User: The target is a glutaredoxin domain-containing protein from Strongyloides, and the binder is an 81-residue minibinder.

Target sequence: MSFITSFIRFFYRNKPSQEKMAEVKKWIDEDIAGNKIFVISKSYCPYCVKAKKALESFSLKEGSMKWMDIENHPDMNAIQDYMGALTGSRSVPKVFIGGKYLGGGDDTVAAKSNGTLEKMLRDVEAI

Starting binder: PPLSRREKRRLHRLFLRGMRRQRREALEDFYERAREEEAAAGEGERRAKRREARRGLRQLERWLERLQRRLYRRFLRELNQ

Predicted starting complex, target first:
């Protein structure tokens, strides 16, 4: 029964409270600032897969990337609402390098293609 | 006590609605990103972005179908315990 009730609650959940939004903002800002590479993702999203392949095409140092799949996170809506406020859209992926927003999957691939992704990764010592 | 037939039917309806919502939300998220990437593309690249989006959509739909089949089997197992 716990699986059934958890699944149902997840899809009938209420809009996030102001307190929940403040909590989510706090730990997201900490993760953005505290990780060389931080990615908000959904594991089934093809654009997220594209971003991951581009990032992992480099020999990333252990511990340099925090990858968060949010599709089963109880605060998914609050996380995406904050991403909308922070980046201008709720969509995934959201790729942050050195505390700065890079973009989504195509932005990551474009940065790889023009050499700026490698520079960003070296600047934060992820490679 | 065990769940009545009426309670089982109600949970079944709610679970199916939850799966439909799960699919809808995943597709809406996908299309939002796809629209953003097409809009950011140069004019000469937009057709290629639309083709990529169509391929990505097929991949997403296949993944959702597999996921939801697994979820539904697990639901039936727990419902009948």
């Amino acid at each position: 029964m716990s699986f059934i009730t958890s699944f149902i609650r997840f899809f009938y959940r209420n809009k996030p409270s102001q307190e929940k939004m403040a909590e989510v903002k706090k730990w997201i800002d900490e993760d953005i600032a505290g990780n060389k590479i931080f990615v908000i993702s959904k594991s089934y999203c093809p654009y997220c897969v594209k971003a991951k392949k581009a990032l992992e095409s480099f020999s990333l140092k252990e511990g340099s990337m925090k990858w968060m799949d949010i599709e089963n996170h109880p605060d998914m809506n609050a996380i995406q609402d904050y991403m909308g406020a922070l980046t201008g859209s709720r969509s995934v992926p959201k790729v942050f390098i050195g505390g700065k927003y890079l973009g989504g999957g195509d932005d990551t691939v474009a940065a790889k293609s023009n050499g700026t992704l490698e520079k960003m990764l070296r600047d934060v010592e992820a490679i | 006590p065990p769940l009545s037939r009426r309670e089982k039917r109600r949970l079944h309806r709610l679970f199916l609605r939850g799966m439909r919502r799960q699919r809808r939300e995943a597709l809406e998220d996908f299309y939002e990103r796809a629209r953003e990437e097409e809009a950011a593309a140069g004019e000469g690249e937009r057709r290629a972005k639309r083709r990529e989006a169509r391929r990505g959509l097929r991949q997403l739909e296949r993944w959702l179908e597999r996921l939801q089949r697994r979820l539904y089997r697990r639901f039936l197992r727990e419902l009948n315990q």

Where do they meet?

Model: The binder's two helices cover the target's hydrophobic N-terminal helix, including Phe3, Ile4, Phe7, Ile8 and Phe11. They also reach a target patch around Tyr44, Pro46 and Tyr47, and the Ser89 to Pro93 loop. All structures and changes in binding here are computed, not measured.

User: The starting binder is our reference. What do Leu14Val, Gln22Glu and Glu52Gln do to it?

Model: They are predicted to destabilize the complex severely, so the reference stays. Binder Leu14 originally touches target Ile8 and Tyr12, Gln22 lies against target Phe11, and Glu52 pairs with target Lys50. The variant has no reliable pose to show which mutation matters.

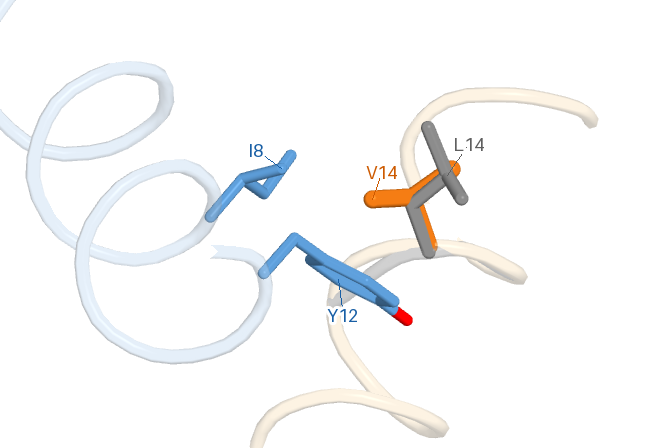
Leu14Val overlaid on the reference near target Ile8 and Tyr12, with the old side chain gray, the new one orange and target residues blue. The close-ups each come from a single predicted structure, whose polar contacts are dashed; some don't hold up in repeat predictions, and the text doesn't count them.

User: What about Leu14Glu, Gly18Ala and Glu37Gln?

Model: Predicted affinity increases, and this becomes the reference. Ala18 nestles against target Phe7, Ile8 and Phe11, where glycine offered little. Gln37 gives up a salt bridge to target Lys50 but removes a negative charge beside target Asp106. Glu14 keeps target Ile8 and loses Tyr12. Better packing and less repulsion may both contribute.

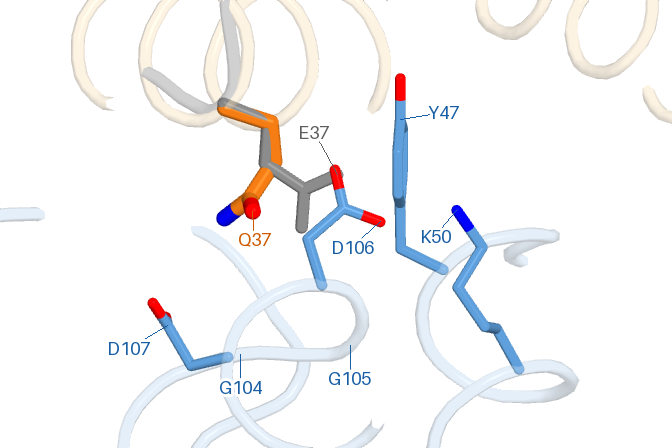
Glu37Gln with target Tyr47, Lys50 and Asp106.

User: Next are Met19Leu, Arg33Glu and Gly56Leu.

Model: Predicted binding is essentially unchanged, so none is kept. Leu19 touches target Phe7 as methionine did. Glu33 loses arginine's hydrogen bonds to the target's 91–93 backbone, but still bonds to Ser91, reaches the Gly105 backbone and removes the like charge near Lys94. Leu56 adds packing on target Pro46 and Tyr47. Gains and losses may cancel.

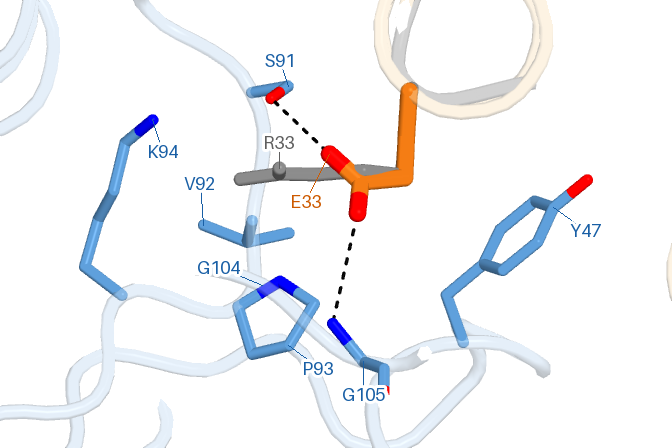
Arg33Glu with target Tyr47, Ser91, Lys94 and Gly105.

User: And Glu14Leu, Glu25Ile and Ala53Trp?

Model: The modelled interface deteriorates, and we keep the reference. Leu14 and Ile25 touch target Ile8 and Phe11 just as the glutamates did, while Trp53, like alanine, only grazes target Tyr47. The added hydrophobic bulk finds no new partners, and binder Leu60 slips off target Pro46.

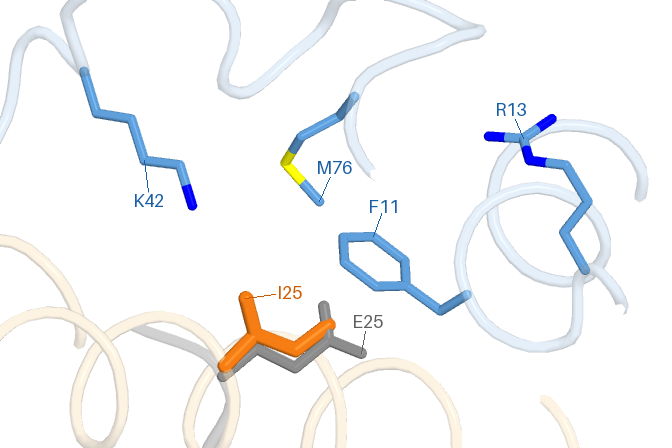
Glu25Ile with target Phe11 and Arg13.

User: How do Arg21Lys, Asp29Glu and Ala53Leu fare?

Model: They give a large predicted loss, with no trustworthy pose, and are dropped. In the reference, binder Arg21 bonds to the target's Phe11 backbone, Asp29 engages target Lys42 and Gln80, and Ala53 skims target Tyr47. Keeping a charge while changing its reach may disrupt such polar contacts.

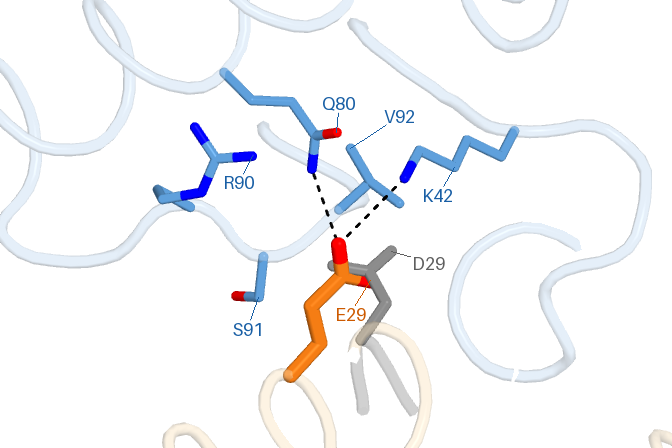
Asp29Glu with target Lys42 and Gln80.

User: What happens with Asp29Trp, Arg33Thr and Glu78Val?

Model: Predicted affinity decreases sharply, so the reference stands. No dependable pose emerges. Tryptophan cannot replace Asp29's salt bridge, and threonine is probably too short for Arg33's bonds to the target loop. Binder Glu78's contact with target Phe3 is also at stake.

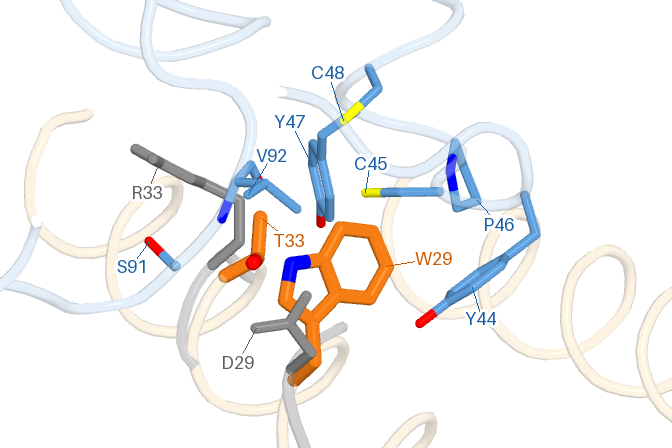
Arg33Thr and Asp29Trp overlaid on the reference near target Tyr44, Tyr47 and Ser91.

User: Now Glu32Asp, Ala34Glu and Leu60Gly?

Model: These are predicted to impair binding greatly and are discarded. The pose is uncertain, so the reasons are inferred. Asp32 may fall short of the target's Arg90 backbone, Glu34 puts a charge where alanine meets target Tyr47, and Gly60 removes the side chain covering target Tyr44 and Pro46.

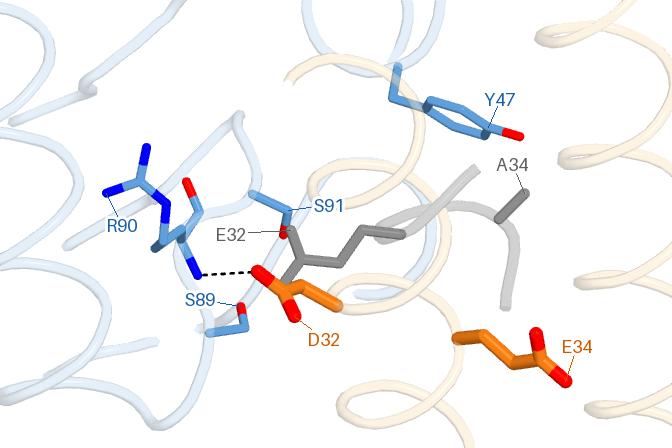
Glu32Asp and Ala34Glu with target Tyr47, Arg90 and Ser91.

User: Suppose Glu32Asp comes with Glu36Met and Leu71Val.

Model: A steep predicted loss follows, leaving the reference in place. Methionine cannot reproduce Glu36's hydrogen bonds to target Ser89 and Ser91, and valine has less reach than Leu71 toward target Phe3 and Phe7. Without a credible pose, neither can be separated from the shortening at binder position 32.

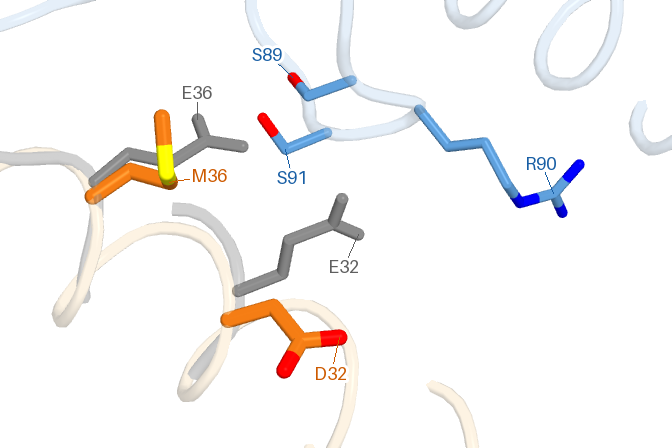
Glu36Met and Glu32Asp overlaid on the reference near target Ser89, Arg90 and Ser91.

User: What of Ala26Ile, Asp29Ser and Arg33Asn?

Model: The trio is predicted to destabilize the complex and is set aside. Ile26 keeps alanine's contact with target Tyr44, but Ser29 loses the bonds to target Lys42 and Gln80. Of arginine's hydrogen bonds, Asn33 retains just the one to the target's Val92 backbone. The thinner polar network is a plausible cause.

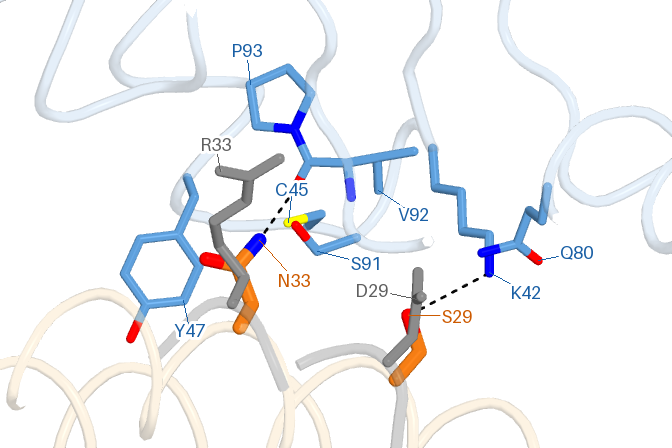
Arg33Asn and Asp29Ser with target Lys42, Gln80 and Val92.

User: And Glu36Arg, Glu52Val and Phe75Leu?

Model: The modelled interface deteriorates badly, so nothing carries forward. Arg36 reverses the charge beside target Ser89 and Ser91, Val52 cannot pair with target Lys50, and Leu75 replaces the ring resting on target Ile4. Any could matter, as the variant cannot be placed with confidence.

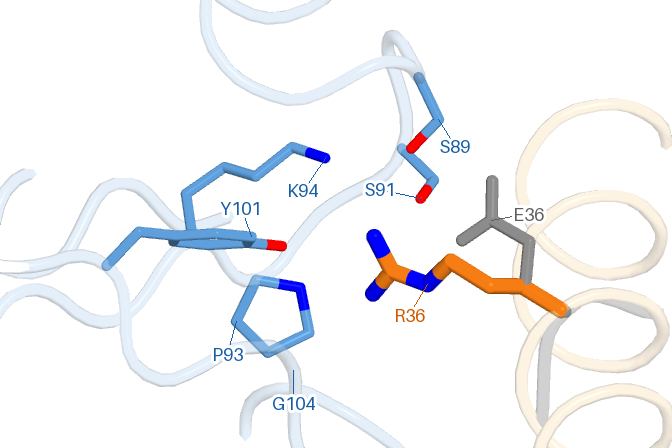
Glu36Arg overlaid on the reference near target Ser89, Ser91 and Lys94.

User: How about Leu11Trp, Glu25Leu and Phe75Thr?

Model: Predicted affinity decreases steeply, and the reference holds. Binder Leu11 only brushes target Met1, Ile4 and Ile8, and Glu25 touches target Phe11. Tryptophan might crowd the target helix, while Thr75 offers Ile4 less hydrophobic surface, but there is no reliable pose to check.

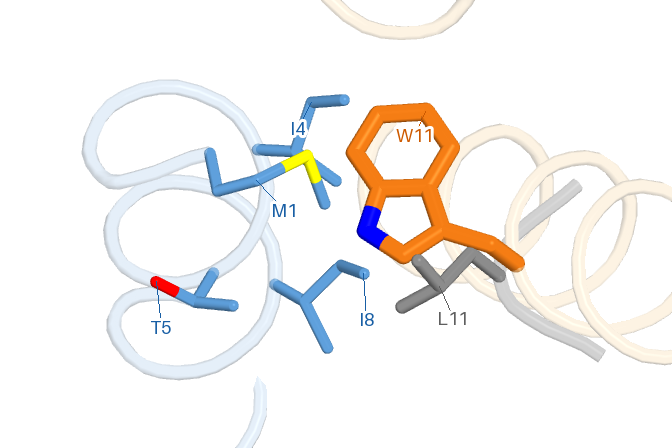
Leu11Trp overlaid on the reference near target Met1, Ile4 and Ile8.

User: What do Gln22Val, Arg33Thr and Arg74Leu bring?

Model: They bring a large predicted loss and are not kept. Thr33 still touches target Tyr47 and Ser91 but makes none of arginine's hydrogen bonds. Val22 keeps target Phe11 and loses Phe7, while Leu74 stays on target Phe3. Binder Arg21 also leaves target Phe11, so both the loop and the helix appear less firmly held.

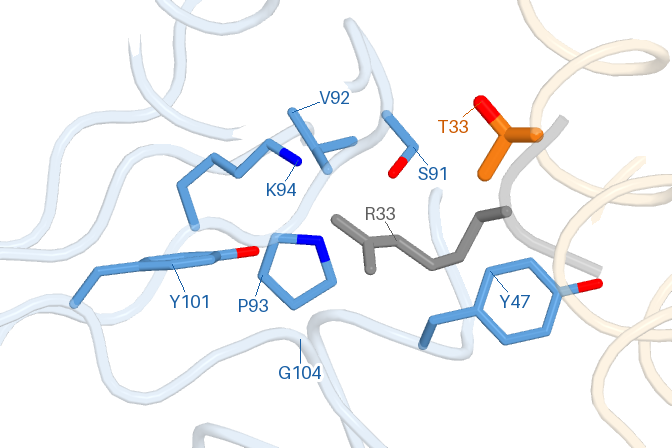
Arg33Thr with target Tyr47, Ser91, Val92 and Pro93.

User: Then Arg21Met, Glu78Met and Leu79Pro?

Model: This set is predicted to impair binding, so we retain the reference. Met21 still packs against target Phe11 but cannot bond to its backbone. Met78 shifts from target Phe3 to Ile4, while Pro79 loses leucine's contact with Ile4 and may fray the binder's helix.

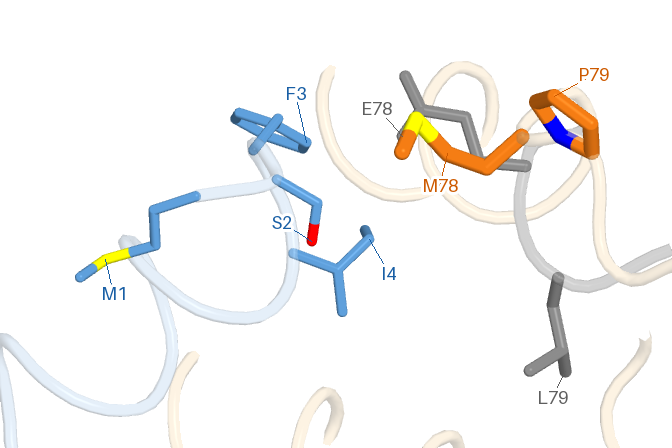
Glu78Met and Leu79Pro with target Phe3 and Ile4.

User: What follows from Glu14Trp, Ala26Asp and Leu79Gln?

Model: Predicted affinity decreases greatly, and the mutations are dropped. Trp14 adds bulk by target Ile8, Asp26 puts a charge where alanine meets target Tyr44, and Gln79 makes the contact with target Ile4 polar. Burying polar groups could be costly, though the pose is too uncertain to tell.

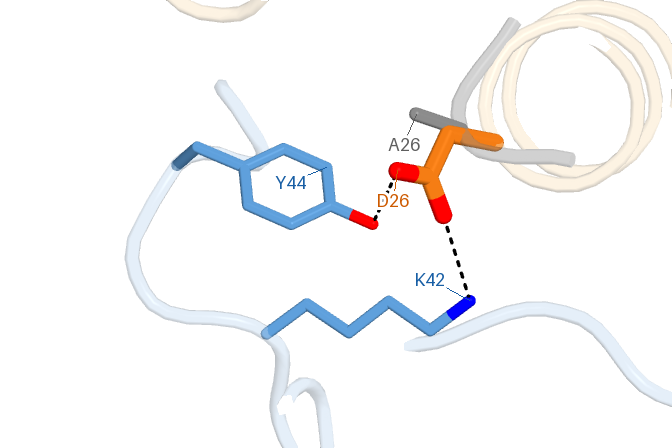
Ala26Asp with target Lys42 and Tyr44.

User: And Glu25Asp, Gly56Leu and Trp63Arg?

Model: The modelled interface improves, making this the reference. Leu56 covers target Pro46 and Tyr47, which glycine left largely unattended. Arg63 keeps tryptophan's contact with target Tyr44 and extends to Val49, and binder Leu64 now meets Tyr44 too. Asp25 largely withdraws from target Phe11. Fuller packing may explain the gain, but Gly56Leu also appeared in a neutral round, so it cannot take sole credit.

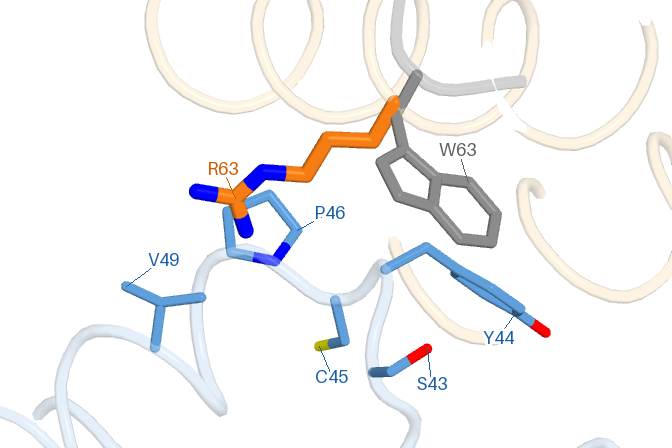
Trp63Arg with target Tyr44, Pro46 and Val49.

User: How do Ala26Thr, Arg33Leu and Leu71Lys compare with that?

Model: They are predicted to destabilize the complex strongly and are left out. Thr26 adds a hydrogen bond to target Tyr44, and Lys71 adds one to target Asn72 while staying on Phe3 and Phe7. However, Leu33 keeps only arginine's packing, and binder Glu32 loses the target's Arg90 backbone. The new bonds apparently cannot offset those lost at the loop.

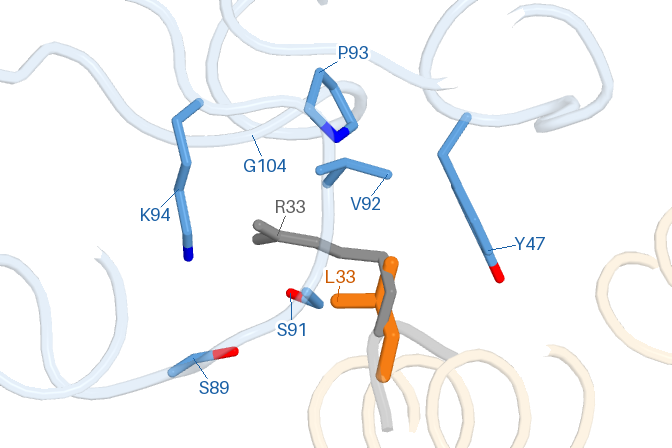
Arg33Leu with target Tyr47, Ser91, Val92 and Pro93.

User: What about Ser4Thr, Glu52Gln and Leu57Gly?

Model: The predicted loss is large, so the reference is unchanged. Gln52 trades the salt bridge with target Lys50 for a hydrogen bond, and binder Glu32 lets go of the target loop. Binder positions 4 and 57 have no lasting target contact before or after. Gly57 may weaken its helix, an effect contacts would not directly show.

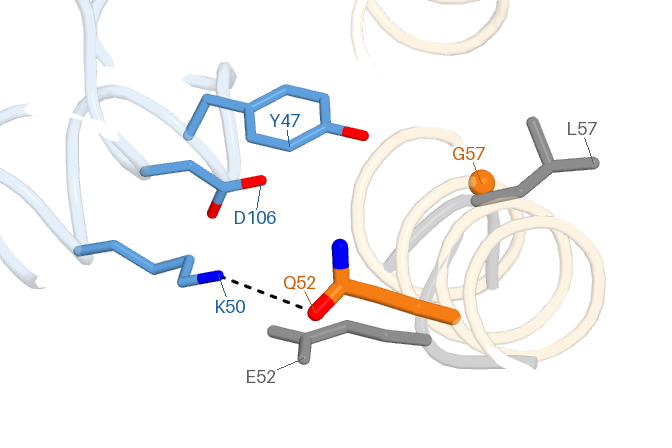
Glu52Gln and Leu57Gly with target Tyr47, Lys50 and Asp106.

User: And Asp29Asn, Phe30Leu and Leu56Ala?

Model: The modelled interface deteriorates sharply, and none is adopted. Asn29 moves from target Gln80 to Ser91 and Val92, while binder Arg33 loses its backbone bonds to those two and pairs with target Asp107. Leu30 keeps target Tyr47 but loses Pro46, and Ala56 touches both with less bulk. Rearranged bonds and thinner packing may share the blame.

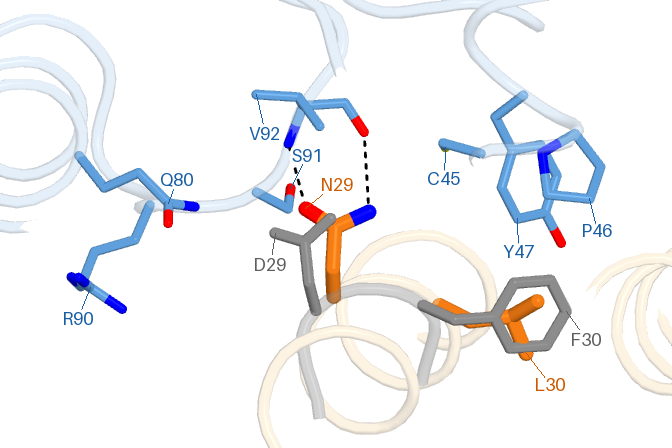
Asp29Asn and Phe30Leu with target Pro46, Tyr47, Gln80 and Val92.

User: Which design comes out best overall?

Model: The one carrying Leu14Glu, Gly18Ala, Glu25Asp, Glu37Gln, Gly56Leu and Trp63Arg. It has a confidently modelled interface and a large predicted gain over the start.

Final binder: PPLSRREKRRLHREFLRAMRRQRRDALEDFYERAREQEAAAGEGERRAKRREARRLLRQLERRLERLQRRLYRRFLRELNQ

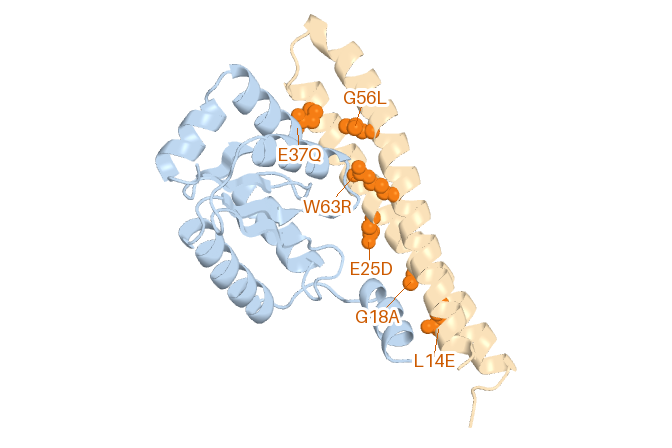
The whole final complex, with the target pale blue, the binder pale orange and side chains that differ from the start as orange spheres.

User: So what does this target want from a binder?

Model: The predictions favor close packing on two hydrophobic patches, supported by well-placed polar bonds. Every round combines mutations, so individual preferences are inferences.

Against the target's N-terminal helix, they favor a small Ala18 among larger nonpolar binder residues such as Phe15, Leu71, Phe75 and Leu79, with Arg21 bonding to the target's Phe11 backbone. Around target Tyr44, Pro46, Tyr47 and Val49, they favor binder Phe30, Leu56, Leu60 and the long chain of Arg63, with alanines at 26 and 34.

The target's 89–93 loop suits long, hydrogen-bonding side chains: binder Glu32, Arg33 and Glu36, although glutamate at 33 is tolerated in one combination. Binder Asp29 suits target Gln80, Glu52 and Lys49 complement target Lys50 and Asp106, and neutral Gln37 fits beside Asp106.

The predictions argue against short or nonpolar replacements facing that loop, losing the acids at binder positions 29 and 52, introducing glycine or proline into the helices, and adding hydrophobic bulk that finds no partner.